Substitutions in a nanobody against a polymerase beta nucleotidyltransferase domain protein

An isoleucine on one of the target's strands lay where all three binding loops (CDRs) of the starting nanobody converged. The target was a polymerase beta nucleotidyltransferase domain-containing protein from unclassified Candidatus Margulisiibacteriota, possibly a single domain of it. All structures and effects described here were computed, and none was confirmed by experiment.

Target sequence: MTRQQYLEIIKNKIKKYNVLSVYIFGSYAKGTDQENSDIDLLMILDDDQQTEQVVNALSIELFPREYPIDILAYTRNQIKSKLKWNTFFQSIKKEGILIYGQDVIRVD

Starting nanobody: QVQLQESGGGLVQAGGSLRLSCAASGSISDLQPSGWYRQAPGKQREFVAISIGGLIFYAGSVKGRFTISRDNAKNTVYLQMNSLEPEDTAVYYCNVRYEGEQYWGQGTQVTVSA

This is the structural model for those sequences.
Amino acid sequence: MTRQQYLEIIKNKIKKYNVLSVYIFGSYAKGTDQENSDIDLLMILDDDQQTEQVVNALSIELFPREYPIDILAYTRNQIKSKLKWNTFFQSIKKEGILIYGQDVIRVD
Amino acid sequence: QVQLQESGGGLVQAGGSLRLSCAASGSISDLQPSGWYRQAPGKQREFVAISIGGLIFYAGSVKGRFTISRDNAKNTVYLQMNSLEPEDTAVYYCNVRYEGEQYWGQGTQVTVSA
């Protein structure tokens, strides 16, 4: 299966978890990706979600992984807090690419 | 240093088609990541179509009607817009990322009349 088909499967699975938005970051977002680069995804969940439970459930549903994909998940409130002081998340605001849902980070 | 120039916008009746072009200056071996965004009056800019790492993503509202493509030999990104609706009225912007930098065009107006 292609990476595009695999990501469509992931997108369909995330619909049941009330995901507000998904961003690509890292090498893919910068255009510096190579053949074996991880696809780095940031999911933003509603504040009533347990992020660790959602990531664990997705990991089980995606096993075995066909492609190297790294998934991070945070609630809207957690992201708001991290954007204030955390340089990693500030870099996502500058370089992240929204691929699903609404732009809750308000990327640059 | 990359400069982007959008073209192909205009006035079209609902149900019509337009093809937007975004020409990049310089020589870029692969126009990825690249994409189209749009902003209607009083709204935030939203993504429309994105080409990234051999992957393509569409906003749900345009999937099946719009097609992003690129021609690396002409250094140009395209957006084919079919079955246009009044809700597609917006300024459309091209974005290209190259060598860790982000470049935007100045936008092209698309107006879809009922």
């Amino acid at each position: 299966m292609t990476r595009q088909q695999y990501l469509e499967i992931i997108k369909n699975k995330i619909k049941k978890y009330n995901v507000l938005s998904v961003y690509i970051f890292g090498s893919y977002a910068k255009g510096t990706d190579q053949e074996n680069s991880d696809i780095d995804l940031l999911m933003i969940l509603d504040d009533d979600q347990q992020t660790e439970q959602v990531v664990n459930a997705l990991s089980i549903e995606l096993f075995p992984r066909e492609y190297p994909i790294d998934i991070l998940a945070y609630t809207r409130n957690q992201i708001k807090s991290k954007l204030k002081w955390n340089t990693f998340f500030q870099s996502i605001k500058k370089e992240g690419i929204l691929i699903y849902g609404q732009d809750v980070i308000r990327v640059d | 240093q990359v400069q982007l120039q959008e073209s192909g916008g205009g006035l079209v009746q609902a149900g019509g088609s337009l093809r937007l072009s975004c020409a990049a200056s310089g020589s870029i071996s692969d126009l990825q990541p690249s994409g189209w965004y749009r902003q209607a009056p009083g709204k935030q800019r939203e993504f429309v179509a994105i080409s990234i790492g051999g992957l393509i993503f569409y906003a749900g509202s345009v999937k099946g009607r719009f097609t992003i493509s690129r021609d690396n030999a002409k250094n140009t990104v395209y957006l084919q817009m079919n079955s246009l609706e009044p809700e597609d009225t917006a300024v459309y912007y091209c974005n290209v990322r190259y060598e860790g930098e982000q470049y935007w065009g100045q936008g092209t107006q698309v107006t879809v009349s009922a």

Numbering runs sequentially along each chain and follows no antibody scheme. Each step placed substitutions in the best nanobody so far, the parent, and was compared with it.

Step 1. L55→F and F57→H changed the binder's CDR2, where L55 lay against target helix residues R3, Q4 and L7, and F57 against target I24 and I99. The pair was predicted to destabilize the complex greatly. No reliable binding geometry emerged, and neither substitution could be blamed individually.

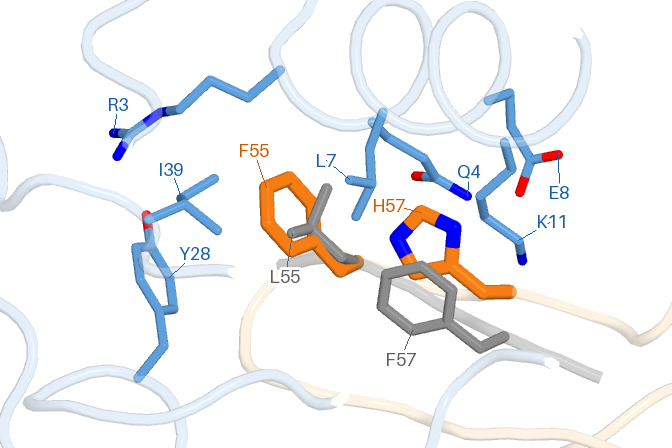
L55→F and F57→H near target R3, Q4, L7 and Y28, with old side chains gray, new ones orange and target residues blue. The close-ups each come from a single predicted structure, whose polar contacts are dashed; the description keeps to bonds found in a majority of the models.

Step 2. R97→N shortened a CDR3 residue that hydrogen-bonded to the target backbone at E95 and G96 and touched E95 and I97. Predicted affinity fell. N97 kept target I97 and bonded to the backbone of A29 instead. New bonds from the binder's framework, Y37 to target L98 and R45 to target D103, apparently did not offset the losses.

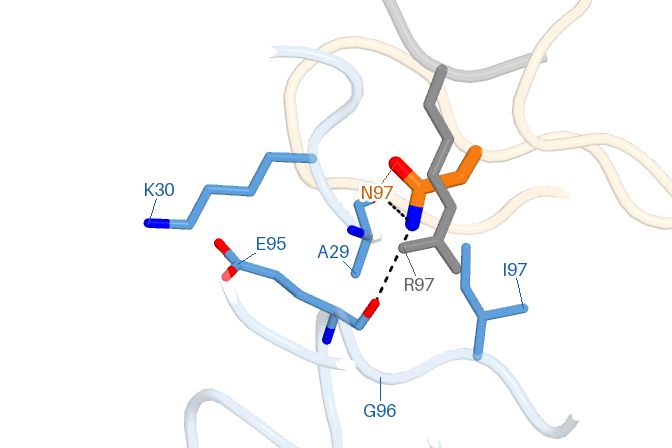
R97→N beside target A29, E95, G96 and I97.

Step 3. R97→N was combined with G100→Y, at a CDR3 glycine that only grazed target K30. This variant was expected to be a weaker binder. Y100 rested against K30, but N97 retained only the contact with target I97, so the added ring seemingly could not replace the arginine's hydrogen bonds.

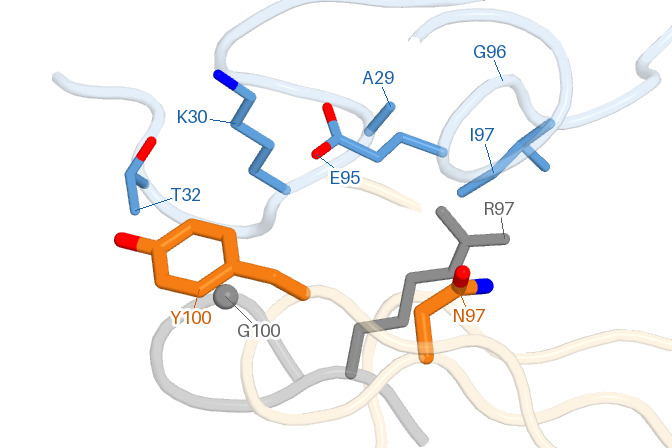
R97→N and G100→Y near target K30, E95 and I97.

Step 4. L55→V trimmed the CDR2 leucine lying on target R3, Q4 and L7. The nanobody was predicted to bind better and became the parent. V55 touched target Q4, L7, E8 and K11, while the binder's backbone gained hydrogen bonds from G54 to Q4 and from I56 to K11. The shorter side chain may have let the loop settle along the helix.

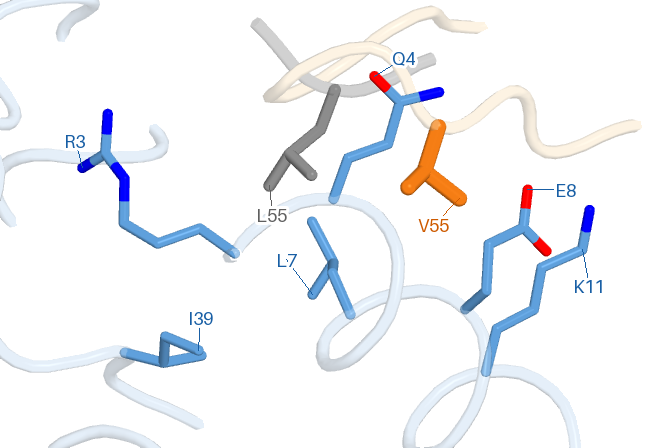
L55→V against target R3, Q4, L7, E8 and K11.

Step 5. G54→L replaced the CDR2 glycine whose backbone bonded to target Q4, and R97→L replaced the arginine now bonded to the target backbone at A29 and E95. Predicted affinity dropped sharply. The nanobody shifted, L54 scarcely reached Q4, and L97 touched only target I97. Losing hydrogen bonds at either position could have contributed.

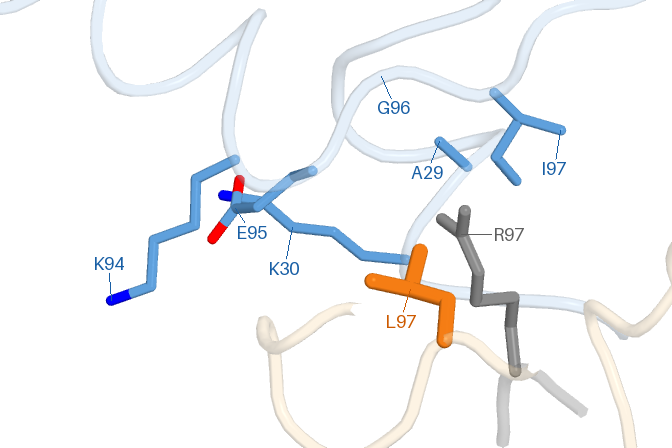
R97→L near target A29, E95 and I97.

Step 6. G53→R in CDR2 came with Y98→D and Q102→N in CDR3. Binder G53 and Y98 had skimmed target Q4 and K30, respectively, and binder Q102 had bonded to the backbone of target K94. A much weaker binder was predicted. In a shifted pose, R53 engaged target Y28 and D33, but D98 had no stable partner and N102 lost the bond to K94. The individual effects could not be separated.

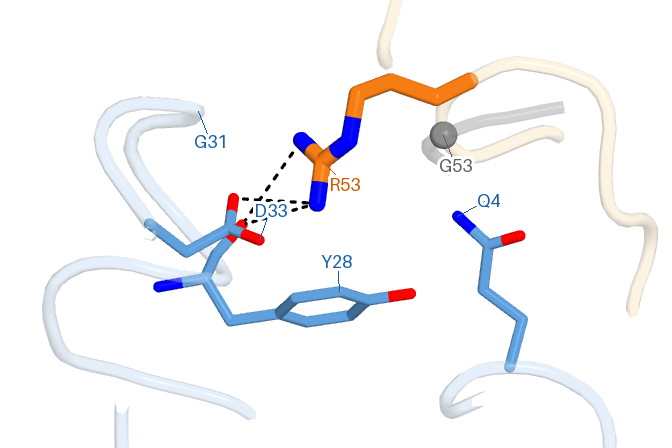
G53→R near target Y28, G31 and D33, with the old binder laid onto the new pose.

Step 7. R97→N was tried alone in the V55 parent, where the arginine bonded to target A29 and E95, touched I97 and sat near the like-charged target R106. The complex was predicted to be strongly destabilized, with no dependable pose. In this parent, the arginine's bonds probably outweighed any repulsion.

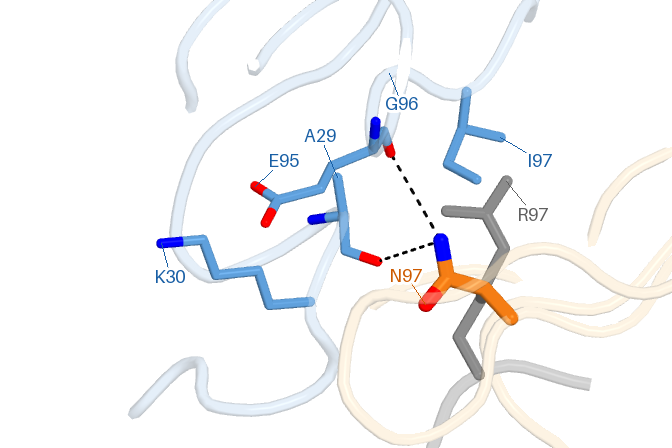
R97→N with target A29, K30, E95 and I97.

Step 8. G53→F and F57→R altered the CDR2 glycine at the edge of target Q4 and the phenylalanine resting on target K11 and I99. The variant was predicted to bind far worse and could not be placed with confidence. A positive charge near K11 and the nonpolar I99 was one plausible cause, and added bulk at position 53 another.

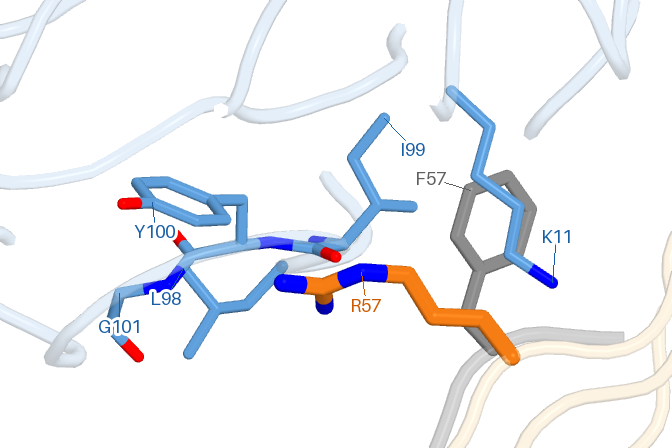
F57→R near target K11 and I99, with the variant laid onto the earlier design's pose.

Step 9. P33→L replaced a CDR1 proline touching target A29, G31 and I97, while R97→Y removed the arginine bonded to target A29 and E95. Predicted affinity fell steeply. The pose was too uncertain to show whether the lost proline ring or the lost arginine mattered more.

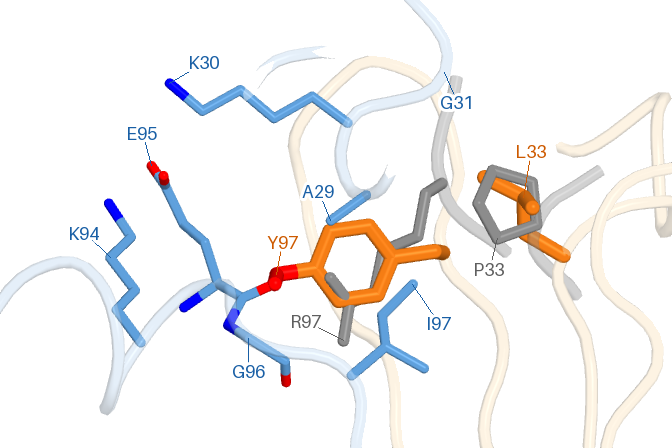
P33→L and R97→Y near target A29, G31, E95 and I97.

Step 10. F57→L, at the ring touching target K11 and I99, was paired with R97→N, at the arginine bridging target A29 and E95. Together they were predicted to stabilize the complex, and both were carried forward. The nanobody shifted, with L57 on target E8 and I99 and N97 on target I97. Because only F57→L distinguished this variant from step 7, the leucine evidently made the difference when N97 was present, perhaps by fitting better between helix and strand. The framework bonds to target L98 and D103 also formed, but they had accompanied unfavorable steps too.

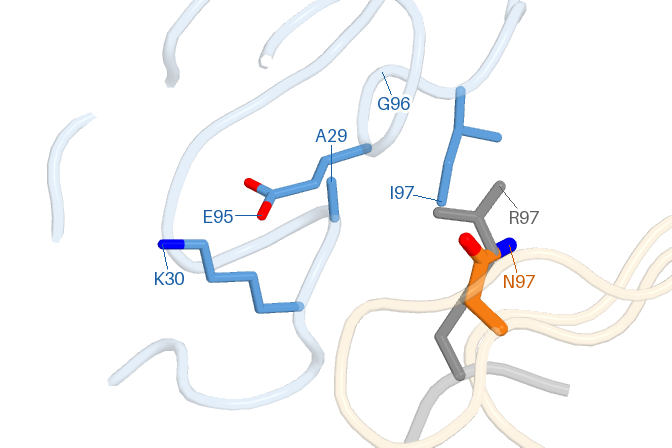
R97→N among target A29, E95, G96 and I97.

Step 11. L57→N put a polar residue of similar size in place of the leucine on target E8 and I99. Binding was predicted to be far worse, and no trustworthy pose remained. Size alone therefore seemed insufficient: the position probably needed a nonpolar surface against I99.

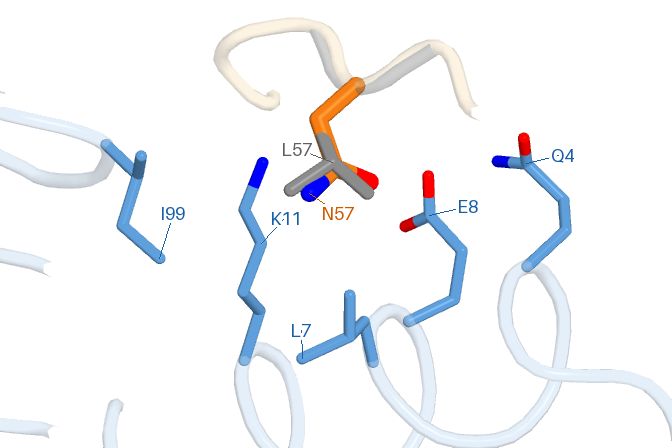
L57→N near target L7, E8, K11 and I99, with the variant laid onto the earlier design's pose.

Step 12. L31→K, G53→R and Q102→N were introduced together. Binder L31 in CDR1 had no lasting contact, the G53 backbone bonded to target R3, and Q102 bonded to the backbone of target G96. Predicted affinity rose, making this the parent. R53 lay against target Y28, bonded to its backbone and formed a salt bridge with D33. N102 bonded to the target backbone at K94 and G96, binder W104 gained a bond to target D108, and K31 stayed free. These contacts plausibly helped, though no substitution was isolated. The contrast with step 6 could reflect the different parent, the retained Y98 or the added K31.

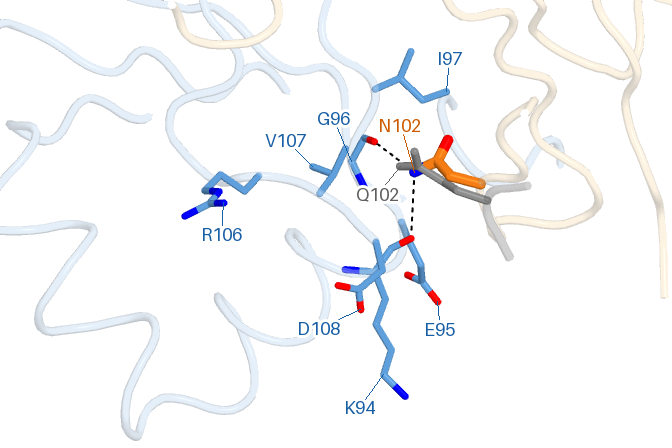
Q102→N near target K94, G96, I97 and D108.

Step 13. E101→D shortened a CDR3 acid that had only marginal contact with target K94. Predicted affinity was essentially unchanged, and the parent was kept. D101 formed a salt bridge with K94, but such pairs often add little when exposed to water.

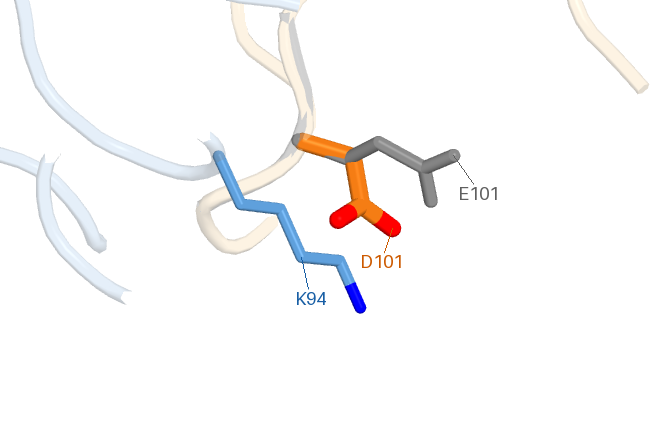
E101→D beside target K94.

Step 14. G54→L and L57→H changed a CDR2 glycine brushing target Q4 and the leucine now nestled among target L7, E8, K11 and I99. The result was expected to be a far weaker binder, with no credible pose. A polar ring at 57 fitted the pattern of step 11, although G54→L had also featured in the loss at step 5.

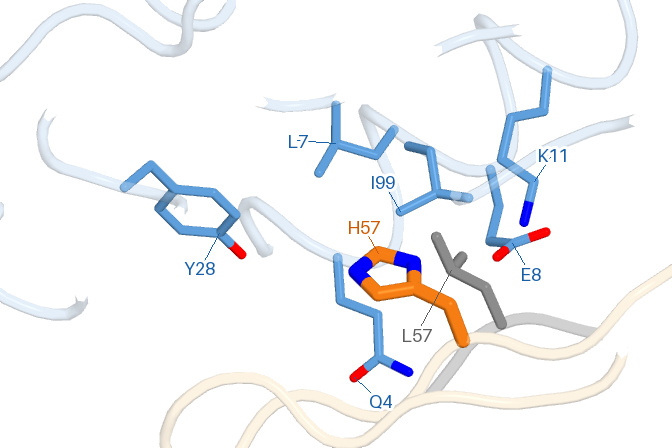
L57→H among target L7, E8, K11 and I99.

Step 15. I52→M in CDR2 was combined with N97→W and G100→K in CDR3. Binder I52 had touched target Y28, N97 had touched target I97, and G100 had lightly met target K30, K94 and E95. These substitutions were predicted to destabilize the complex severely. M52 added target I24 and W97 added E95 and G96, yet K100 found no steady partner, and the binder's bonds from N102 to G96 and W104 to D108 disappeared. The extra bulk may have displaced CDR3.

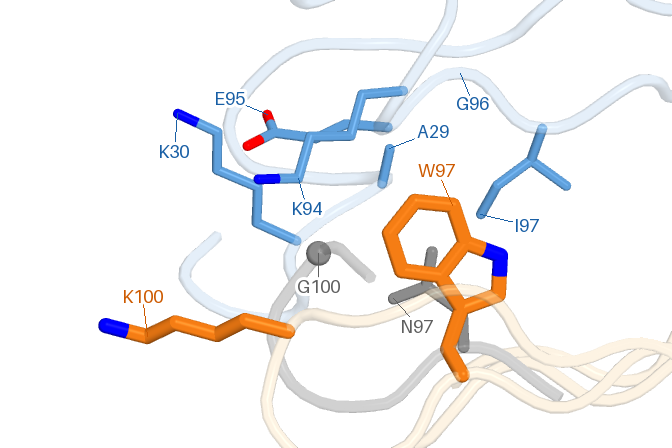
N97→W and G100→K near target K30, K94, E95 and I97.

Step 16. G100→P alone replaced that glycine bordering target K30, K94 and E95. A large fall in affinity was predicted. P100 touched E95, but the bond from binder W104 to target D108 was again lost. Proline restricts the backbone and may have prevented a loop shape that glycine allowed.

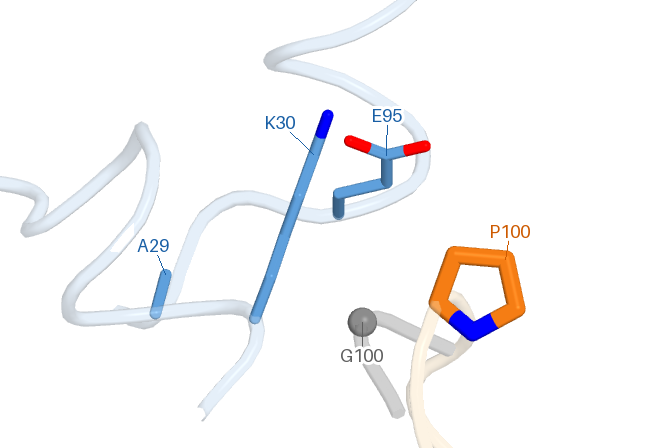
G100→P near target A29, K30 and E95.

Step 17. N102→H replaced the CDR3 asparagine bonded to the target backbone at K94 and G96. The variant was predicted to bind about as well as the parent, which was retained. H102 kept the G96 bond and exchanged the other for packing against target E95, I97 and V107, apparently an even trade.

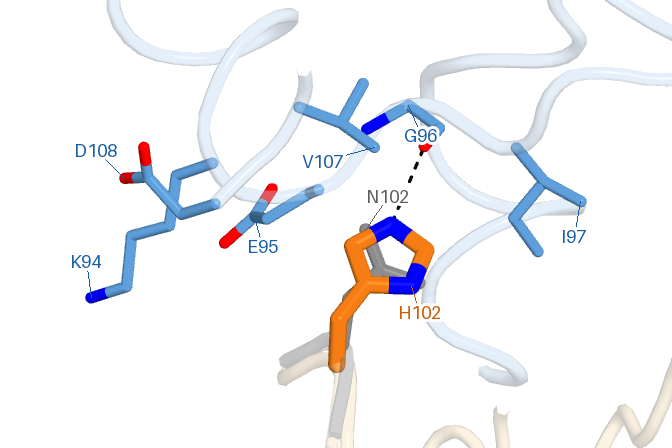
N102→H near target K94, E95, G96, I97 and V107.

The best design was that of step 12, carrying L31→K, G53→R, L55→V, F57→L, R97→N and Q102→N. It had a confidently modelled interface and was predicted to bind far better than the starting nanobody.

Final nanobody: QVQLQESGGGLVQAGGSLRLSCAASGSISDKQPSGWYRQAPGKQREFVAISIRGVILYAGSVKGRFTISRDNAKNTVYLQMNSLEPEDTAVYYCNVNYEGENYWGQGTQVTVSA

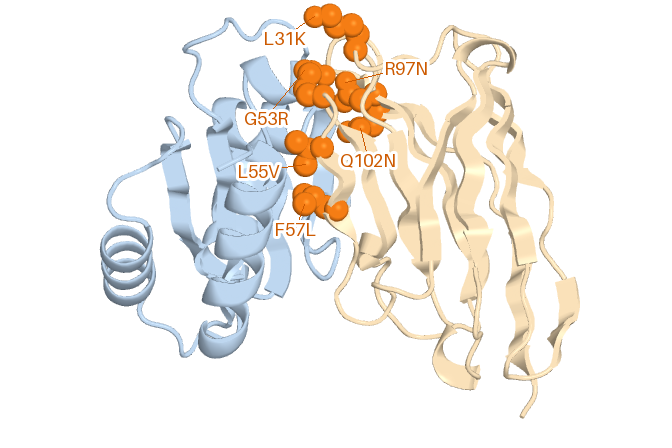
The final complex, with the target pale blue, the binder pale orange and side chains that differ from the start as orange spheres.

For this target, the predictions favored compact nonpolar side chains in CDR2: valine at binder position 55 against the helix near Q4, and leucine at 57 between that helix and I99. Binder P33, N97, Y37, F47 and I50 covered the target strand from I97 to Y100, while R45 paired with target D103 and K63 with target E8. The best design also offered R53 to target Y28 and D33, and a hydrogen-bond donor at 102, asparagine or histidine, to the backbone of target G96. Asparagine at 97 was favored only alongside L57.

The predictions argued against polar or charged residues at 57 and against proline at 100. Every variant that replaced binder G54 or G100 was predicted to bind worse, although most carried other substitutions too. Extra packing or an additional salt bridge did not by itself guarantee higher predicted affinity.